Substitutions in a minibinder against a universal stress protein from Bacilli

The target is a universal stress protein from Bacilli, or possibly one domain of it.

Target sequence: MFSFYSRIVVAYDGSDLGKKALEMAKSLAKQDEKVEVHVLHAIYHGFGADYGLYEGFREKEQEKLESILDEAKEVMKDLPNKVDYVVLKGNPSEMILEYSRNRDIDLIIMGSRGLSKIKELVLGSVSYNIVQHAQCPVLIAK

Starting binder sequence: DYLIFAFKGEKNGKDATFIIIINKKKVSEDELFRILAKGKKLQDKKIGEALAKKKKDNVEEVLKEFEKALEEYEKQ

Predicted structure:
């Protein structure tokens, strides 16, 4: 049934909607063990991180990153499929789009919003840009 | 809870984005997978109708619209 897709990306940012996207990706991948799942997390380059002057800040960022990755791994832990966990550094929409093109991704799954609490918007800026520019279908959890 | 499924196609020779809003409470997992499969097929063939910004509570209507679009393309 789901044999039309071979390589799917799910963007995870640690949010509740991002977790819904992870669960959807798991559900879809269960249809065929040959489906590869790429869990992407983009991080912005922090001003202080480049100067090394904020070592405590870097440790805090690393702990948060590890927590986000551990959450994703827990959701996906029983999936027999190939699952890659990828950290991208840069603008989230640009990095996700570039990764997806370079790996022939044929489905992008993401939450409609990140950690923002703006309830009236259908799509956040990242998901809007992905819908506008992706060369493959996009599935958004709302 | 809702899902938004977006894919690209053509309408009247111009690129178009097709958006389907799916009510998860009214769509089984199998029905969802059928929608996703048909959307990819339409995008791969660059065929589509503008279904933008409509809630679809009847999956069979969505699938019927997709099949009609594919049949019209194959007649050309």
């Amino acid at each position: 049934m789901f044999s039309f897709y071979s390589r799917i990306v799910v963007a995870y940012d640690g949010s509740d909607l991002g977790k819904k996207a992870l669960e959807m990706a798991k559900s879809l991948a269960k249809q065929d063990e040959k489906v590869e799942v790429h869990v992407l997390h983009a991080i912005y380059h922090g001003f202080g991180a480049d100067y090394g002057l904020y070592e405590g800040f870097r440790e805090k960022e690393q702990e948060k990153l590890e927590s986000i990755l551990d959450e994703a791994k827990e959701v996906m832990k029983d999936l027999p499929n190939k699952v890659d966990y990828v950290v991208l550094k840069g603008n989230p929409s640009e990095m996700i789009l570039e990764y997806s093109r370079n790996r022939d991704i044929d489905l992008i799954i993401m939450g409609s919003r990140g950690l923002s609490k703006i309830k009236e918007l259908v799509l956040g800026s990242v998901s809007y840009n992905i819908v506008q520019h992706a060369q493959c279908p996009v599935l958004i959890a709302k | 809870d809702y899902l938004i499924f977006a894919f690209k196609g053509e309408k009247n020779g111009k690129d178009a984005t097709f958006i389907i809003i799916i009510n998860k409470k009214k769509v089984s997992e199998d029905e969802l997978f059928r929608i996703l499969a048909k959307g990819k097929k339409l995008q791969d063939k660059k065929i589509g109708e503008a279904l933008a910004k409509k809630k679809k509570d009847n999956v069979e209507e969505v699938l019927k619209e997709f099949e009609k679009a594919l049949e019209e393309y194959e007649k050309q």

All structures and effects described here are computed, not measured by experiment.

The first mutant carries N23E, D30E and F33L. In the starting binder, N23 has no steady target contact, D30 grazes target M1, and helix residue F33 rests against target L28 and Q31. Its predicted association with the target is on par with that of the start, which remains the running best. Neither glutamate makes steady contact. L33 keeps both partners and adds target F2, suggesting that an aliphatic side chain can replace the ring.

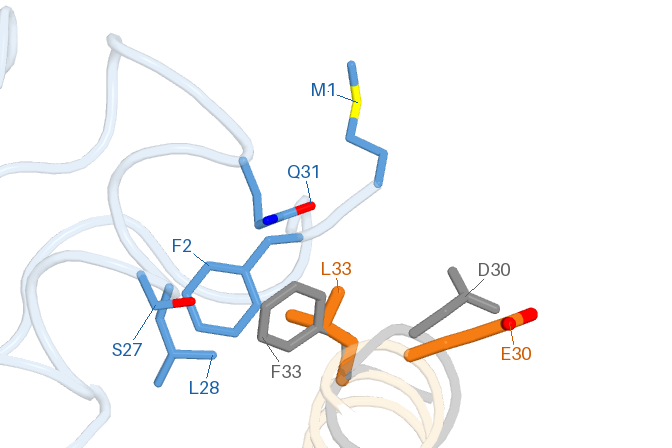
F33L and D30E near target M1, F2, L28 and Q31, with old side chains gray, new ones orange and target residues blue. Here and below, any dashes link polar atoms that lie close in one sampled model; the text follows the consensus of the predictions, so the two can differ.

Y2M, L3M and A6W change the binder's first strand. Y2 and A6 pair through backbone hydrogen bonds with target K142 and V138, A6 also touches V131, and L3 contacts target M24, L139 and A141. The short version: likely much worse binding. No reliable complex is predicted. Tryptophan may be too bulky for alanine's place, though the substitutions cannot be judged separately.

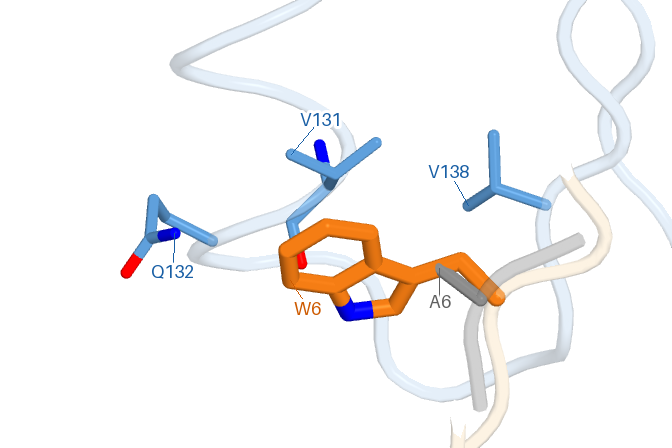
A6W beside target V131, Q132 and V138.

Next come F7Y, L36V and Q43L. F7 lies on target P137, and L36 sits among target Y5, L28 and L139. Q43 hydrogen-bonds to the backbone of target Q135 and touches C136 and P137. The combination is a large predicted loss for binding, with no dependable placement on the target. Leucine cannot make the glutamine's side-chain hydrogen bond, and valine may underfill the hydrophobic site.

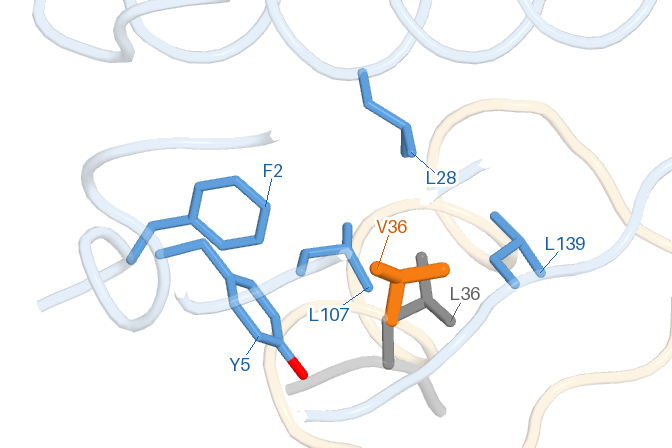
L36V among target F2, Y5, L28, L107 and L139.

L3A and K8A shorten two strand residues. L3 covers target M24, L139 and A141, while K8 hydrogen-bonds to the backbone of target V131 and Q132. The modelled grip on the target loosens sharply, and the binder's position becomes uncertain. Losing a hydrophobic contact near one end of the strand and a polar anchor at the other could explain this.

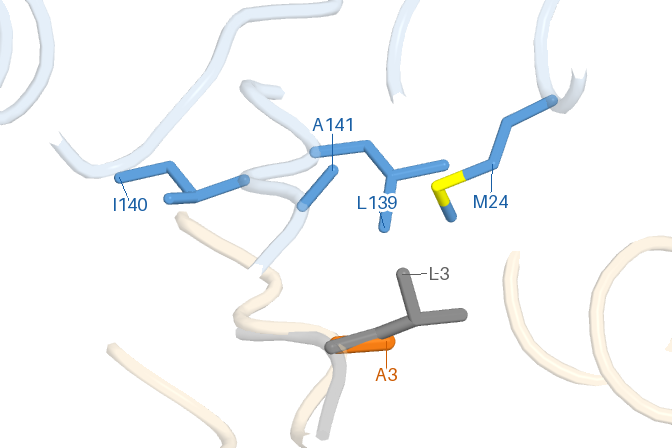
L3A beside target M24, L139, I140 and A141.

Another mutant combines L3K, F5L and D30L. L3 and F5 both touch target L139, F5 also meets P137, and D30 brushes target M1. Its interface with the target is likely far worse than that of the running best, and no trustworthy arrangement emerges. Lysine would bring charge onto a nonpolar patch just as the neighboring ring is removed.

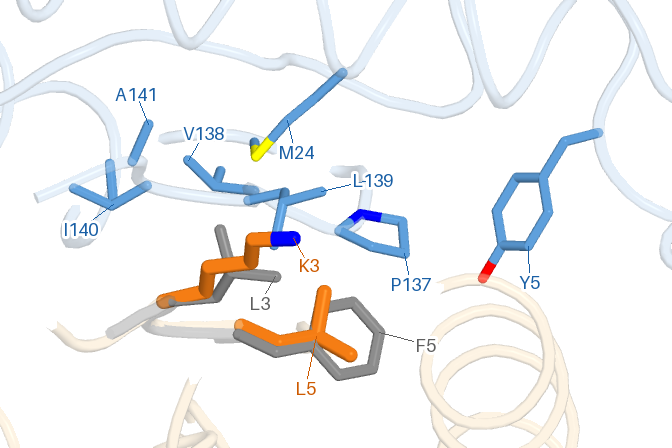
L3K and F5L near target M24, P137, L139 and A141.

F5M and K8M replace the ring over target P137 and L139 and the lysine bonded to the backbone of target V131 and Q132. For this binder, predicted association is strongly disfavored relative to the running best. The complex cannot be modelled reliably. Methionine offers neither a flat aromatic face nor an amino group, and either absence could matter.

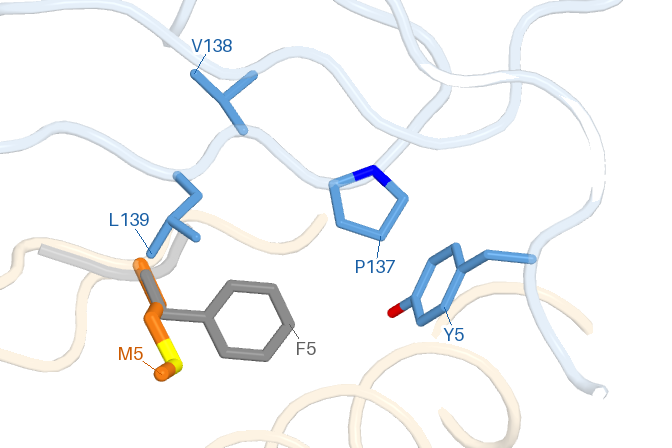
F5M beside target Y5, P137, V138 and L139.

F5L, D30E and A37E alter residues next to target P137 and L139, M1, and F4, respectively. In short, binding is likely much worse, with no convincing complex. D30E was tolerated in the first mutant, so suspicion falls on the lost ring or the new charge beside target F4.

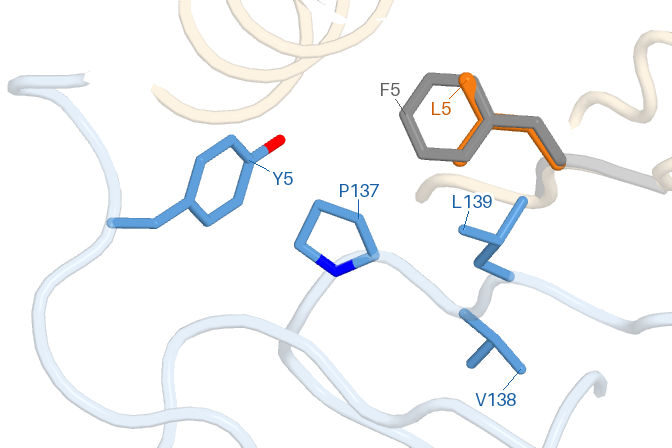
F5L with target Y5, P137, V138 and L139.

F5L is then paired with L32F. F5 contacts target P137 and L139, and helix residue L32 touches target M24. The pair is a large loss for predicted binding, again without a credible placement. Every replacement of F5 has fared this way, which suggests the ring matters, although none was made alone.

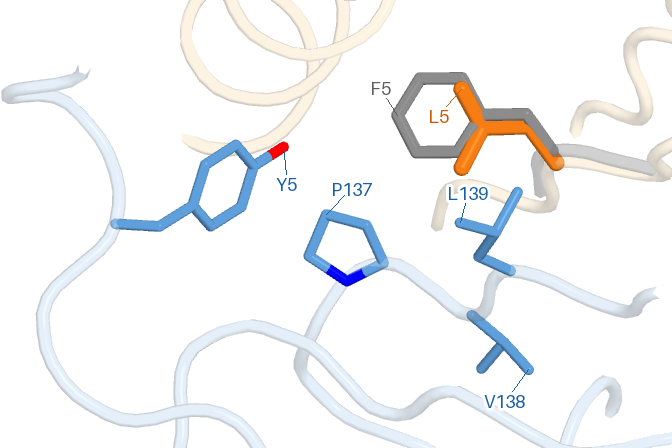
F5L next to target Y5, P137, V138 and L139.

The next substitutions are I19L, F33I and Q43N. I19, on the second strand, has no steady target contact. F33 meets target L28 and Q31, and Q43 bonds to the backbone of target Q135. The predicted grip tightens, and this mutant becomes the running best. L19 grazes target V131, I33 contacts target M1, F2 and Q31, and the shorter amide of N43 preserves the hydrogen bond. Binder L36 gains target F2, and E29 gains a hydrogen bond to target Q31. A closer fit of the helix against the target's N-terminus is a plausible reason.

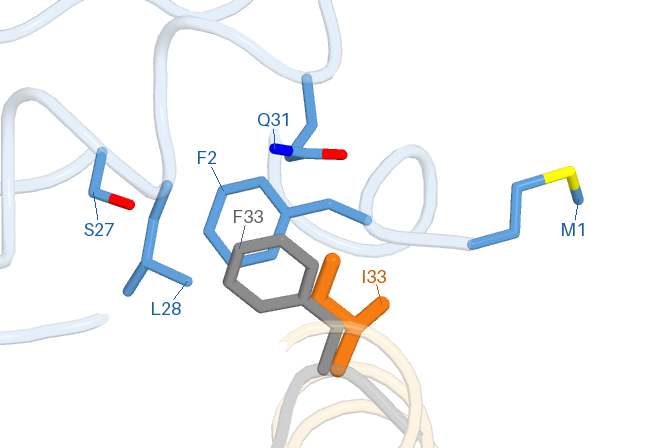
F33I among target M1, F2, S27, L28 and Q31.

L36R, A37E and K40F run along that helix. L36 contacts target F2, Y5, L28 and L139, A37 touches target F4, and K40 lies along target F4, Y5 and D106. The interface is likely far worse than that of the running best, and no reliable binding mode is found. Two new charges facing hydrophobic residues are probably costly, as may be removing the lysine beside acidic D106.

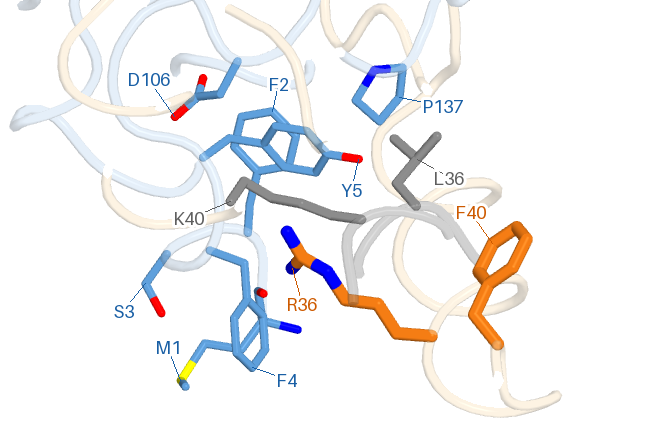
K40F and L36R, laid onto the earlier design's pose, near target F2, F4, Y5 and D106.

I4M, L36I and I47T follow. I4 pairs with the backbone of target I140, L36 occupies the site around target F2, Y5, L28 and L139, and I47 skims target Q135. Predicted association is strongly disfavored relative to the running best. M4 keeps the pairing and touches target L123, I140 and K142, but I36 loses target F2 and T47 makes no steady contact. Binder I33 also loses target M1, and E29 its bond to target Q31. Isoleucine's branching may seat the helix less well than leucine's.

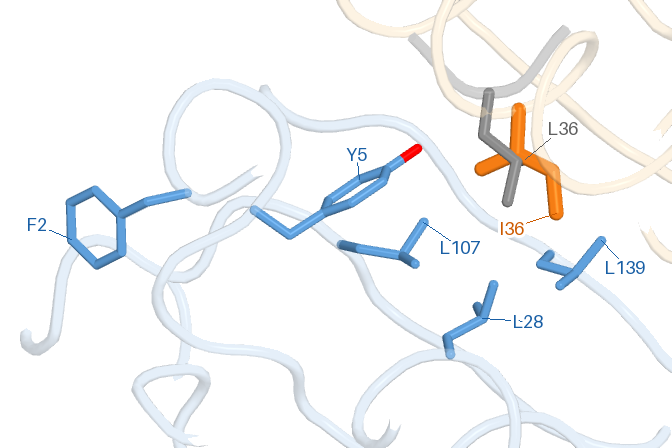
L36I among target F2, Y5, L28, L107 and L139.

E31D and L51E change a helix residue and a loop residue, neither in steady contact with the target. The short version: likely better binding, and both are carried forward. The new residues make no steady contact either. Elsewhere, binder I4 reaches target L121, K8 lies against target Q135, and T17 bonds to the backbone of target V131, while some hydrophobic contacts lapse. The effect appears indirect.

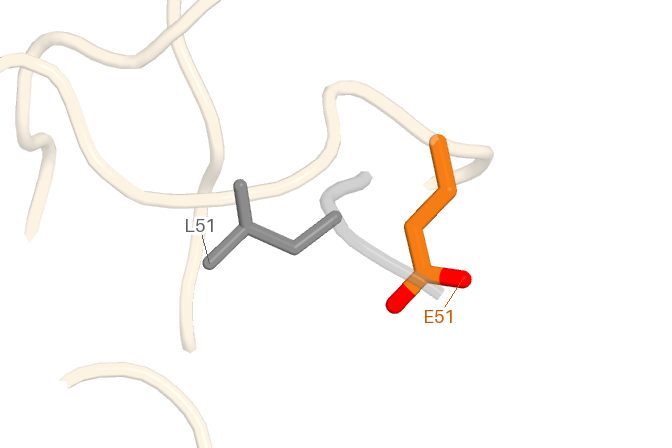
L51E, with the old binder laid onto the new pose and no target residue close enough to draw.

K24E and K46R alter loop lysines that lightly touch target K20 and Q135, respectively. Together they are a predicted loss for binding. E24 forms a salt bridge with target K20, but binder D1 loses its own bridge to that lysine, and R46 has no steady contact. Binder I4 also loses target L121. The new bridge seems merely to replace the old one.

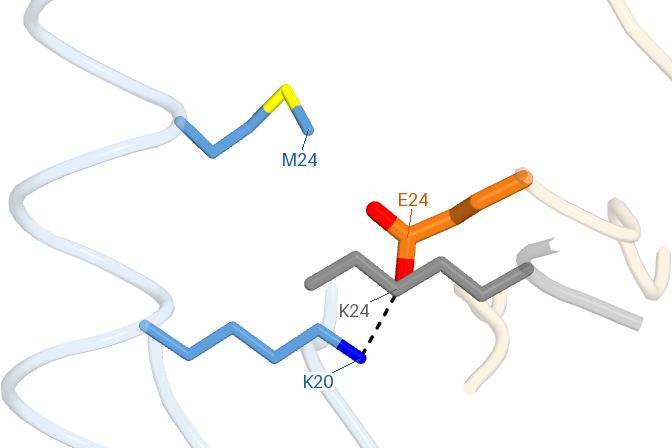
K24E near target K20 and M24.

K45G, A52E and F66L involve residues with no steady target contact. The modelled grip loosens. The replacements also lack steady contacts, and binder I4, K8 and T17 give up their recently gained ones. The interface offers no direct explanation, but a helix glycine or a smaller side chain at 66 might unsettle the binder's fold.

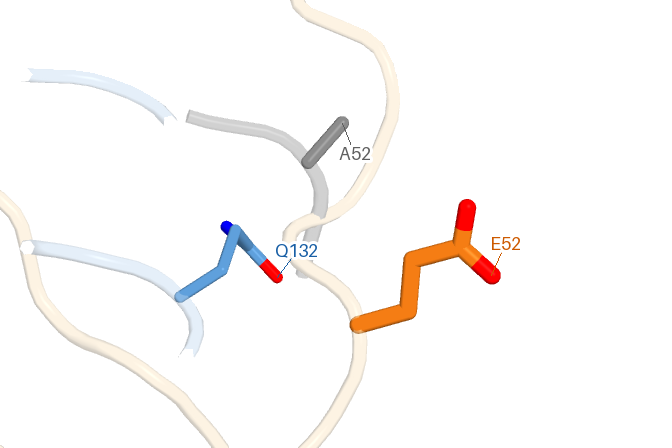
A52E near target Q132, with the old binder laid onto the new pose.

I33V and L36K return to the helix, where I33 touches target F2 and Q31, and L36 now contacts target F2, Y5, L28 and L107. The interface is likely far worse than that of the running best, with no dependable complex. Burying lysine is the more obvious liability, consistent with the arginine mutant.

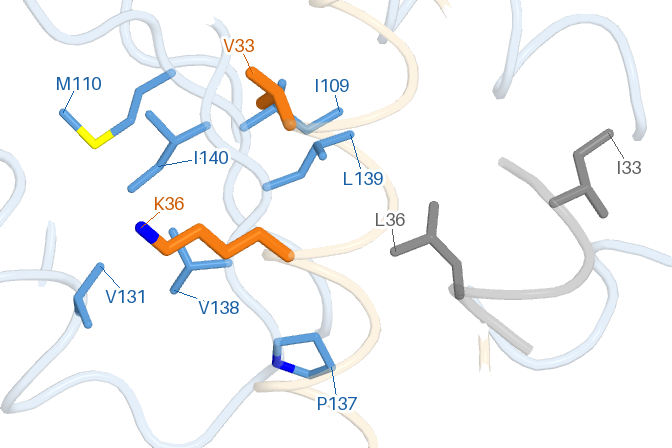
L36K and I33V, laid onto the earlier design's pose, with target V131, P137, L139 and I140.

K24W, I33L and K41G replace residues near target K20, F2 and Q31, and F4, respectively. For this binder, predicted association is strongly disfavored. W24 reaches target M24, L33 keeps its partners and adds target M1, and G41 loses target F4. Since L33 was tolerated earlier, the tryptophan or the helix-weakening glycine is the likelier cause.

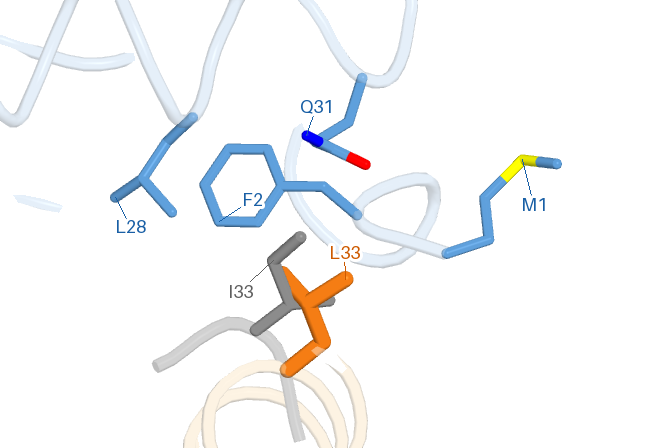
I33L beside target M1, F2, L28 and Q31.

I4A comes with I33F, which restores the starting residue. I4 touches target L121, I140 and K142, and I33 touches target F2 and Q31. In brief, binding is likely worse. A4 retains only I140, including the backbone pairing, and F33 trades target F2 for L28. Reduced hydrophobic coverage at position 4 and the loss of F2 may both contribute.

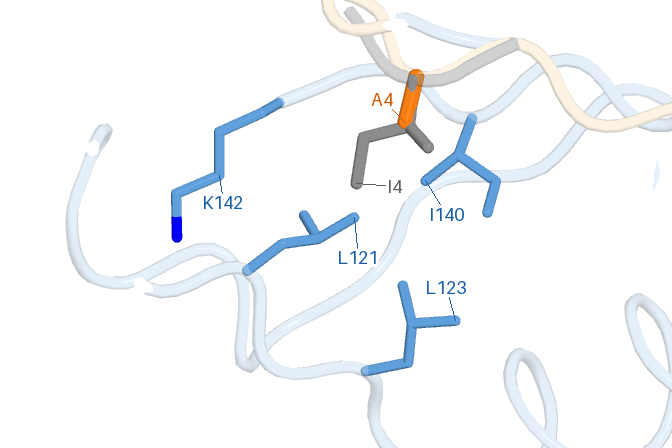
I4A near target L121, L123, I140 and K142.

L3S and N43H change the leucine against target M24 and A141 and the asparagine that bonds to target Q135 and touches P137. They are a large predicted loss for binding. S3 retains only M24, whereas H43 keeps the hydrogen bond and adds contacts with target Q135 and C136. A small polar residue on the hydrophobic patch is the likelier problem, matching the other mutants at position 3.

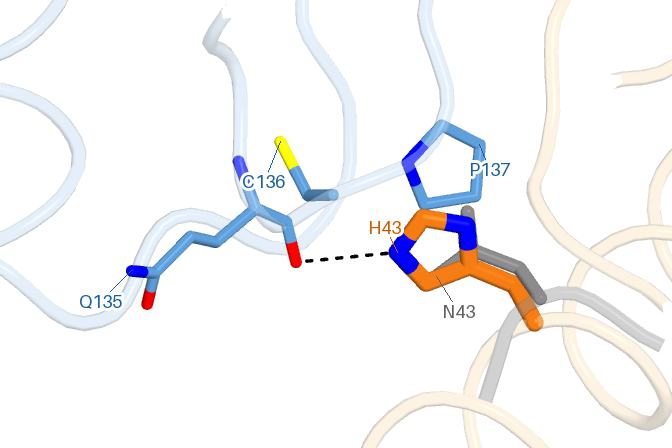
N43H beside target Q135, C136 and P137.

K38L, K53V and K55H replace lysines, of which only K53 touches the target, lightly, at L121. The predicted grip tightens, and this mutant becomes the running best. V53 still only grazes L121, L38 and H55 make no steady contact, and binder I33 regains target M1. The contacts explain little, though valine may suit the binder's third strand better.

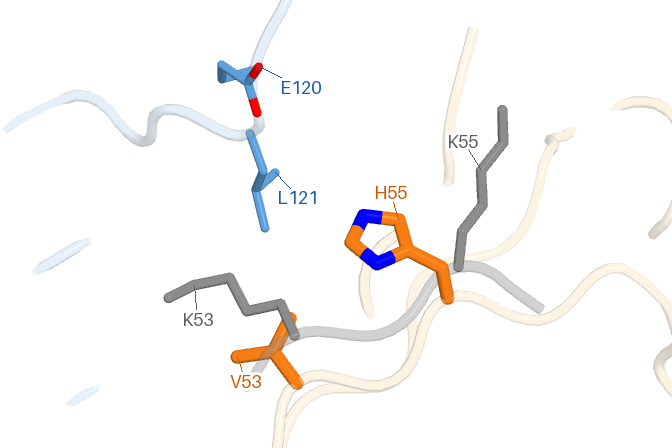
K53V and K55H near target E120 and L121.

The best design overall carries I19L, E31D, F33I, K38L, Q43N, L51E, K53V and K55H. It is predicted to bind far better than the start, with a confidently modelled interface.

Final binder sequence: DYLIFAFKGEKNGKDATFLIIINKKKVSEDDLIRILALGKKLNDKKIGEAEAVKHKDNVEEVLKEFEKALEEYEKQ

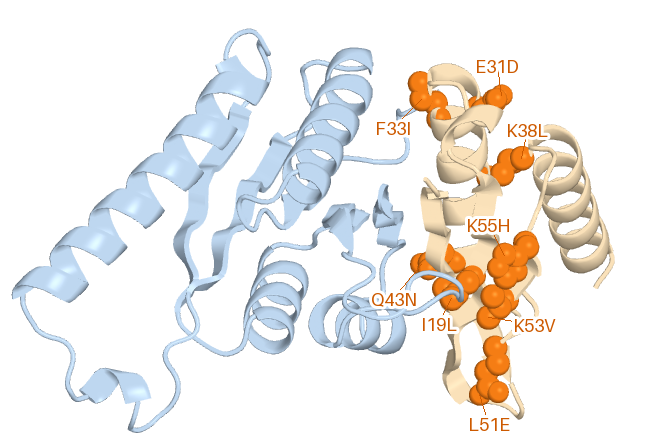
The final complex, with the target pale blue, the binder pale orange and side chains that differ from the start as orange spheres.

The predictions favor a binder strand whose residues 2, 4 and 6 pair with the backbone of target K142, I140 and V138. Its side chains are best left as L3 against target M24 and A141, I4 against L121 and I140, aromatic F5 and F7 over L139 and P137, and small A6 by V131. Binder K8 and T17 add hydrogen bonds to the target backbone between V131 and A134, and D1 pairs with target K20.

On the helix, the predictions favor leucine at 36 among target F2, Y5, L28 and L107, with leucine at 32 and isoleucine at 33 nearby. Binder K40 and K41 lie along target F4, E29 bonds to target S27 and Q31, and an amide at 43 reaches the backbone of target Q135.

Every mutant that replaces L3, F5 or L36 is predicted to fare far worse. Charges on the hydrophobic face and glycines in the helix also look unfavorable, while peripheral positions leave room for indirect gains. Because substitutions always came in groups, these preferences for individual positions remain inferences.